The target is an AAA+ ATPase domain-containing protein.

Its sequence is: MPISVFDAISHLEQERYRAVVIHTVPEKSPSMSLFFQKLCKQANGKYLDLLEFFIQSPALSESIDRFSPEKFRGLLIEQSQGRSLLVVDRADFLLDTWRKSERQDFFRFINNQWDSYKDGMKAKLIIGLQTSQEIEALKILDSKDQSRIFRLHDFNDIG

The starting nanobody, numbered sequentially along its chain, is: EVQLLESGGGLVQAGDSLRLSCAASGRSISRFTMGWFRQAPGKEREFVAAIRRNDGSTYYADSVKGRFTISRDNAKNTVYLQMNSLKPEDTAIYYCAASRFNILGFSDWERYVHYWGQGTQVTVSS

Every structure and binding outcome here comes from computational prediction, and none has been measured.

Our first trial makes two replacements in the binder's CDR3 loop, Arg100→Asn and Leu104→Lys, and predicted binding is reduced. In the parent sequence, our best design so far, Arg100 lies against target Glu62, and Leu104 against target Asp92 and Gln130. The variant cannot be placed reliably on the target, and we cannot tell which replacement does the harm. We keep neither.

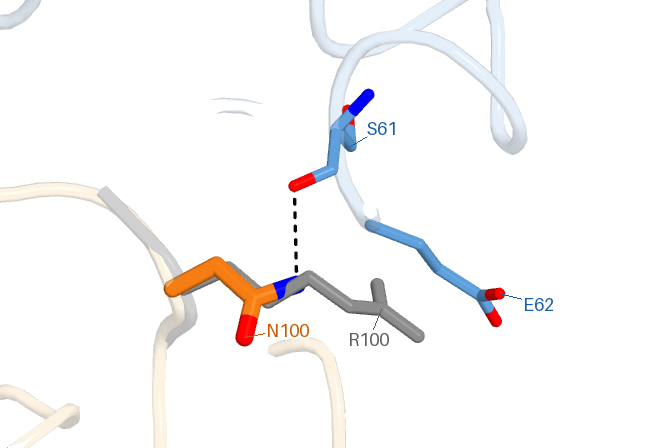
Arg100→Asn is shown near target Ser61 and Glu62, with the old side chain gray, the new one orange and target residues blue. Dashes in these pictures mark polar contacts in a single prediction; the description keeps to bonds found in a majority of the models.

Next comes Tyr112→Glu, also in CDR3, which is predicted to bind far worse. The tyrosine rests on target Leu51, Glu52 and Ile55, and hydrogen-bonds to Glu52 and Arg90. We get no dependable model of the new complex, but glutamate plausibly fails by removing the ring and bringing a negative charge toward Glu52. Tyr112 stays.

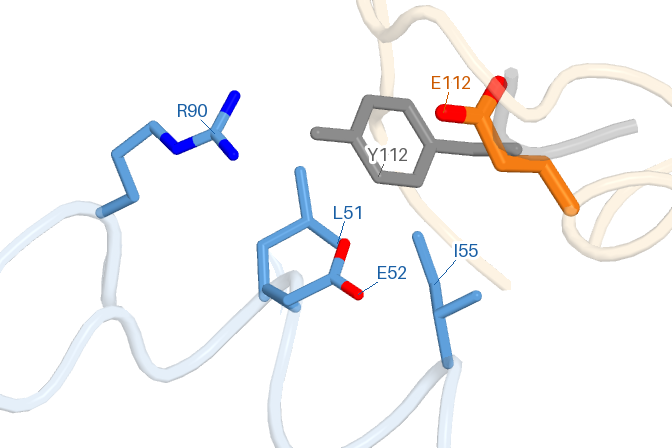
Tyr112→Glu is shown with target Leu51, Glu52, Ile55 and Arg90.

Now we change two CDR3 neighbors, Phe106→Tyr and Ser107→Tyr, and predicted binding is greatly improved. Neither old residue holds a steady contact with the target. Afterward, Tyr106 only grazes target Gln130, and Tyr107 has no lasting partner. Meanwhile, binder Ile103 loses its packing on target Leu51, as does binder Leu104 on target Gln130. These contacts do not explain the gain, and both tyrosines enter the parent sequence with the credit undivided.

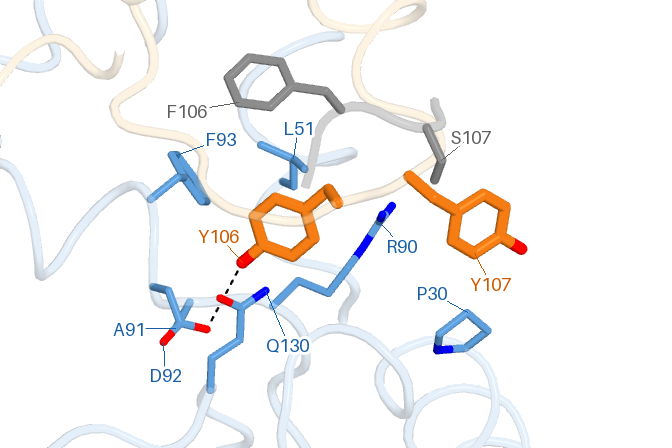
Phe106→Tyr and Ser107→Tyr are shown among target residues including Pro30, Leu51, Arg90 and Gln130.

With Tyr106→Glu, the design is inferior by the score. Glutamate brushes target Gln130 just as tyrosine does, so the contacts tell us little. Perhaps the loop needs a ring here, or an acid is unwelcome near target Asp92. We retain the tyrosine.

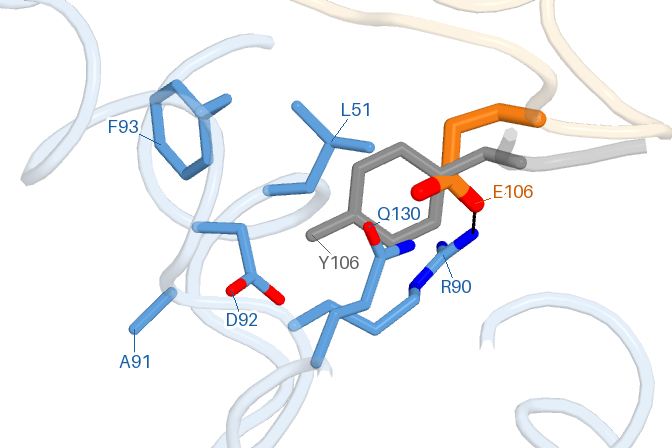
Tyr106→Glu is shown near target Arg90, Asp92, Phe93 and Gln130.

At the same position, Tyr106→Ser sharply reduces predicted binding. The light touch on target Gln130 disappears, and binder Asn102 loses a hydrogen bond to the backbone of target Asp96, although binder Ile103 regains its packing on target Leu51. Since a neutral residue also fares badly, lost bulk seems a better common explanation than charge. Tyr106 remains.

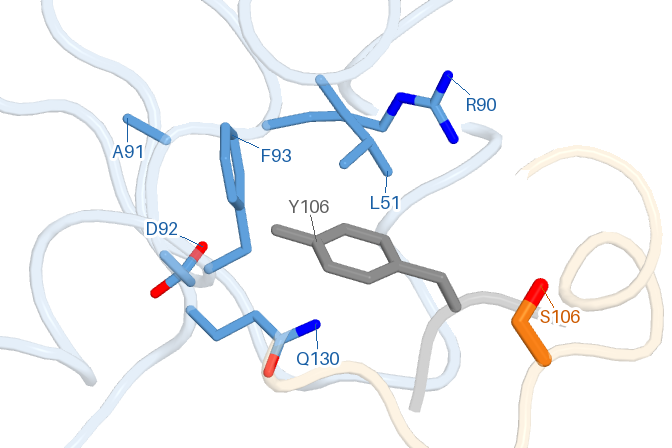
Tyr106→Ser is shown near target Arg90, Asp92, Phe93 and Gln130.

The next CDR3 replacement, Ile103→Leu, is predicted to bind better. Isoleucine skims target Leu51 and Phe93, while leucine skims only Leu51. The new packing appears nearby: binder Asn102, Leu104 and Tyr106 settle against target Phe93, Asp92 and Ser29, respectively, though Asn102 gives up its hydrogen bond to the target's Asp96 backbone. Moving the side chain's branch point may let the loop seat more comfortably. Leu103 joins the parent sequence.

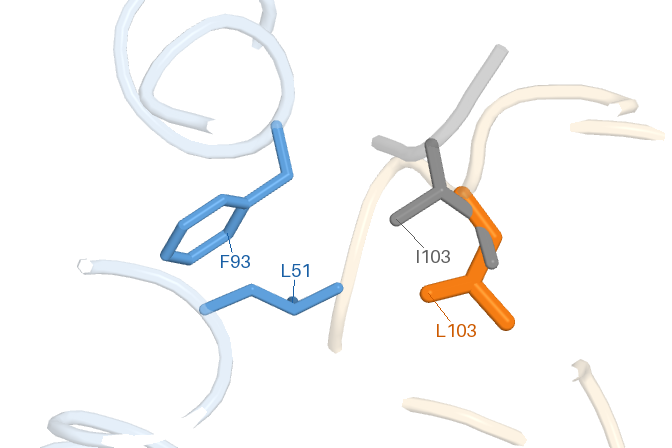
Ile103→Leu is shown beside target Leu51 and Phe93.

Over in CDR1, Thr33→Ala is far inferior by the score. Neither residue keeps contact with the target, yet packing is lost between binder Asn102 and target Phe93, and between binder Arg111 and target Glu52. The threonine may support CDR3 from within the nanobody, and we leave it in place.

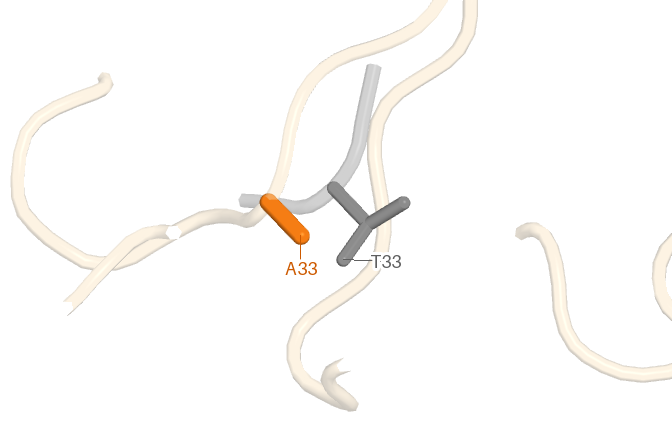
Thr33→Ala is shown with no target residue close enough to draw.

Back in CDR3, we try Phe101→Ile, and predicted binding is greatly reduced. The phenylalanine nestles among target Leu51, Phe54, Ile55, Ser61, Ile64 and Phe93, a mostly hydrophobic pocket. With isoleucine, no trustworthy binding arrangement emerges. Hydrophobicity alone appears insufficient, probably because a smaller, branched side chain cannot fill the space of a flat ring. We keep Phe101.

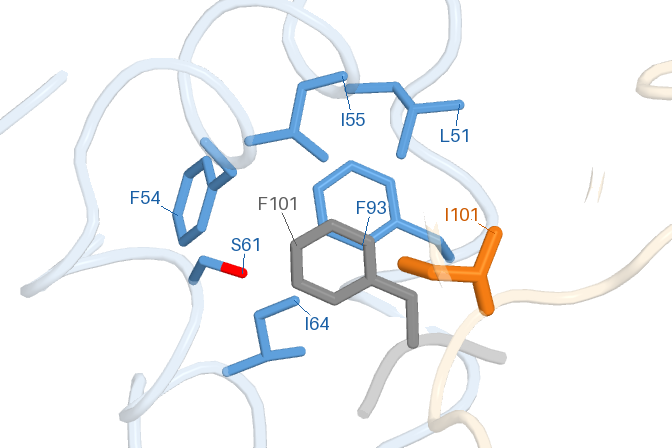
Phe101→Ile is shown among target Leu51, Phe54, Ile55, Ser61, Ile64 and Phe93.

Ser99→Ile, at the start of CDR3, is predicted to bind much worse. This position has no persistent target contact before or after. Binder Arg27 gains a salt bridge to target Glu62, but binder Asn102, Arg111 and His114 lose their packing on target Phe93, Glu52 and Ile55, respectively. Extra bulk may distort the loop from its base, and the serine stays.

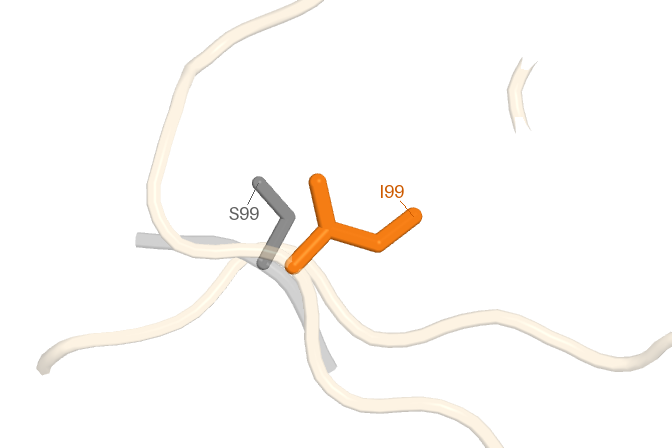
Ser99→Ile is shown without target residues, as none is near enough.

Then we make Asn102→Ala in CDR3, and the result is superior by the score. Alanine preserves the asparagine's packing on target Phe93 and Asp96, and its backbone now hydrogen-bonds to the backbone of Phe93. Binder Arg53 also comes to rest on target Thr97. A smaller side chain plausibly lets the main chains approach each other. We carry Ala102 forward.

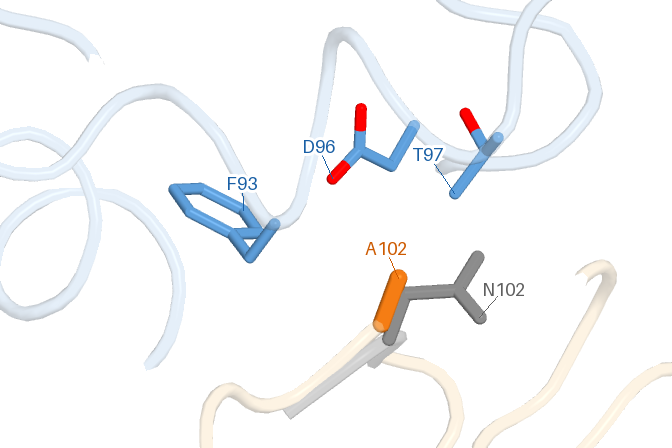
Asn102→Ala is shown with target Phe93, Asp96 and Thr97.

In CDR2, Arg52→His leaves predicted binding greatly reduced. Arginine lies against target Asp96 and forms a salt bridge with it, whereas histidine finds no steady partner. Binder Leu103 gains packing on target Leu51, but the binder loses Ala102's backbone bond, Arg53's contact with target Thr97 and Tyr106's with target Ser29. Histidine is probably too short and too weakly charged to substitute, and Arg52 is retained.

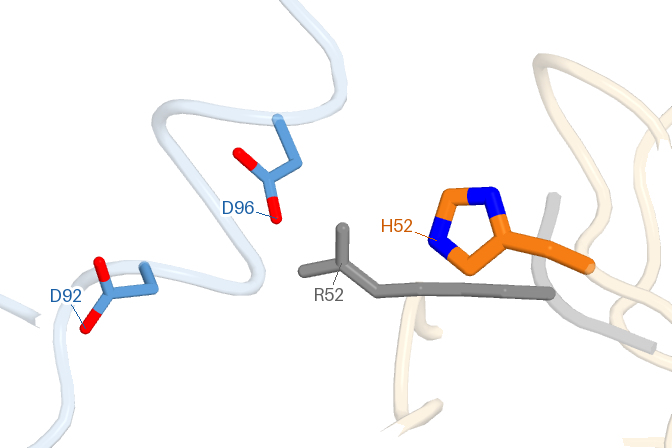
Arg52→His is shown near target Asp92 and Asp96.

Next door, Arg53→Pro is far inferior by the score. The arginine forms a salt bridge with target Asp65 and leans on Thr97, while proline merely brushes target Asp96. A new hydrogen bond from binder Arg31 to the target's Thr97 backbone does not compensate. The lost charge pair is a likely cause, and proline may also constrain CDR2. We discard it.

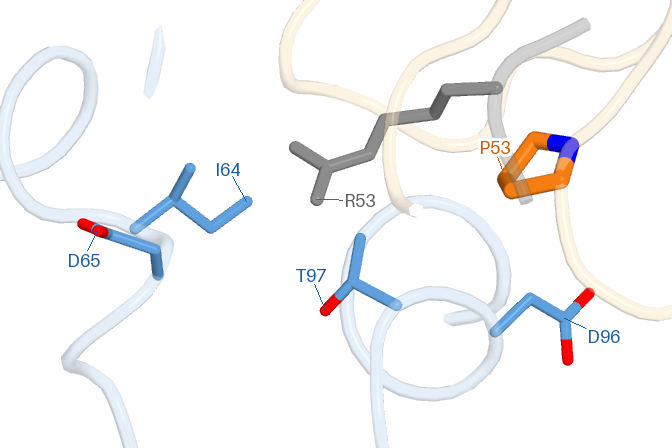
Arg53→Pro is shown with target Ile64, Asp65, Asp96 and Thr97.

Pairing Tyr106→His with Tyr112→Arg gives a design predicted to bind far worse. His106 keeps the tyrosine's packing on target Ser29 and Pro30 and adds a hydrogen bond to target Arg90. Arg112 still rests on target Leu51 and Ile55, but trades the tyrosine's hydrogen bonds for a salt bridge to Glu52 and a positive charge close to Arg90. Binder Leu104 and Tyr107 lose their packing too. Repulsion may contribute, although this trial cannot separate the replacements. Both are dropped.

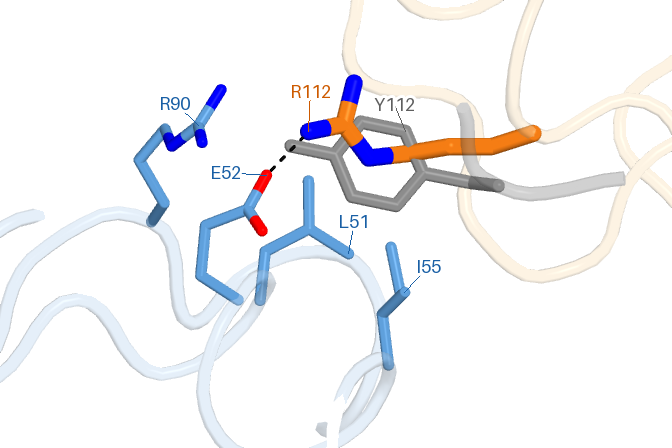
Tyr112→Arg is shown with target Leu51, Glu52, Ile55 and Arg90.

When we combine Arg100→Ile and Tyr112→Ser, predicted binding is strongly reduced. Position 100 shifts its packing from target Glu62 to Ser61 and Ile64. Ser112 lacks the tyrosine's hydrogen bonds and hardly reaches target Leu51 and Ile55, and binder Phe101 also loses its hold on Ile55. That fits a need for tyrosine at 112, though either replacement could be costly. The parent sequence stands.

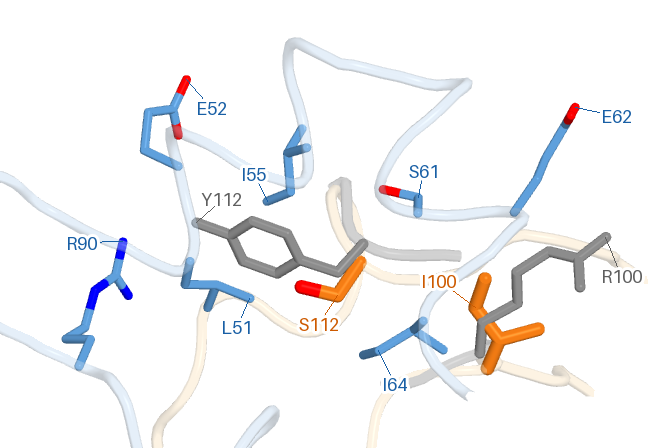
Arg100→Ile and Tyr112→Ser are shown among target residues including Leu51, Ile55, Ser61, Glu62 and Ile64.

Asn54→Gln lengthens a CDR2 side chain by one carbon, and the design is much inferior by the score. Asparagine hydrogen-bonds to the backbone of target Asp96; glutamine instead lies against target Asp96 and Arg103, and the nanobody shifts position. New contacts form, including a salt bridge from binder Arg52 to target Asp92, but binder Arg53, Arg100 and Phe101 part from target Asp65, Glu62 and Phe54, respectively. The original hydrogen bond seems to depend on exact reach, and Asn54 stays.

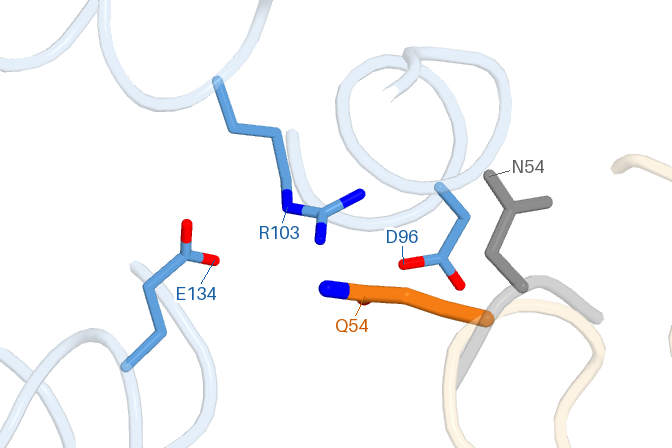
Asn54→Gln is shown near target Asp96, Arg103 and Glu134, with the old binder laid onto the new pose.

With Tyr107→Phe in CDR3, the design is predicted to bind worse. In the current parent sequence, Tyr107 sits against target Leu51, a contact that phenylalanine does not maintain. The hydroxyl may help position the ring, although we see no hydrogen bond from it to the target. We keep the tyrosine.

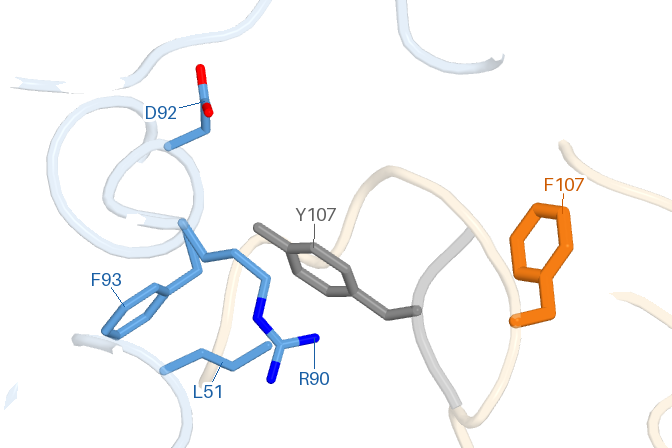
Tyr107→Phe is shown with target Leu51, Arg90, Asp92 and Phe93.

Our best design therefore carries Asn102→Ala, Ile103→Leu, Phe106→Tyr and Ser107→Tyr, all in CDR3. It is predicted to bind far better than the starting nanobody, and its interface is modelled with confidence.

Its sequence is: EVQLLESGGGLVQAGDSLRLSCAASGRSISRFTMGWFRQAPGKEREFVAAIRRNDGSTYYADSVKGRFTISRDNAKNTVYLQMNSLKPEDTAIYYCAASRFALLGYYDWERYVHYWGQGTQVTVSS

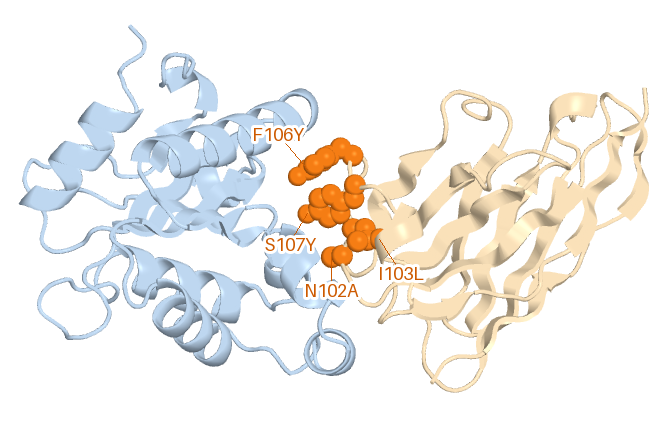
The whole final complex is shown with the target pale blue, the binder pale orange and side chains that differ from the start as orange spheres.

So what does this target want from a binder? The predictions favor aromatic residues on the hydrophobic surface around target Leu51 and Ile55, with binder Phe101 filling the pocket and Tyr112 adding hydrogen bonds to target Glu52 and Arg90. They also favor long, positive side chains facing the target's acids: binder Arg52 at Asp96 and Arg53 at Asp65. Binder Arg31 and Arg111 form modelled salt bridges too, though no trial tests them. Binder Asn54 supplies a short amide for the target's Asp96 backbone.

Around those anchors, the predictions prefer a binder with a small alanine at 102, leucine at 103 and tyrosines at 106 and 107. They argue against giving up the aromatic rings or the CDR2 arginines, lengthening Asn54, trimming Thr33 or enlarging Ser99. Those last two residues appear to matter even without a steady contact with the target.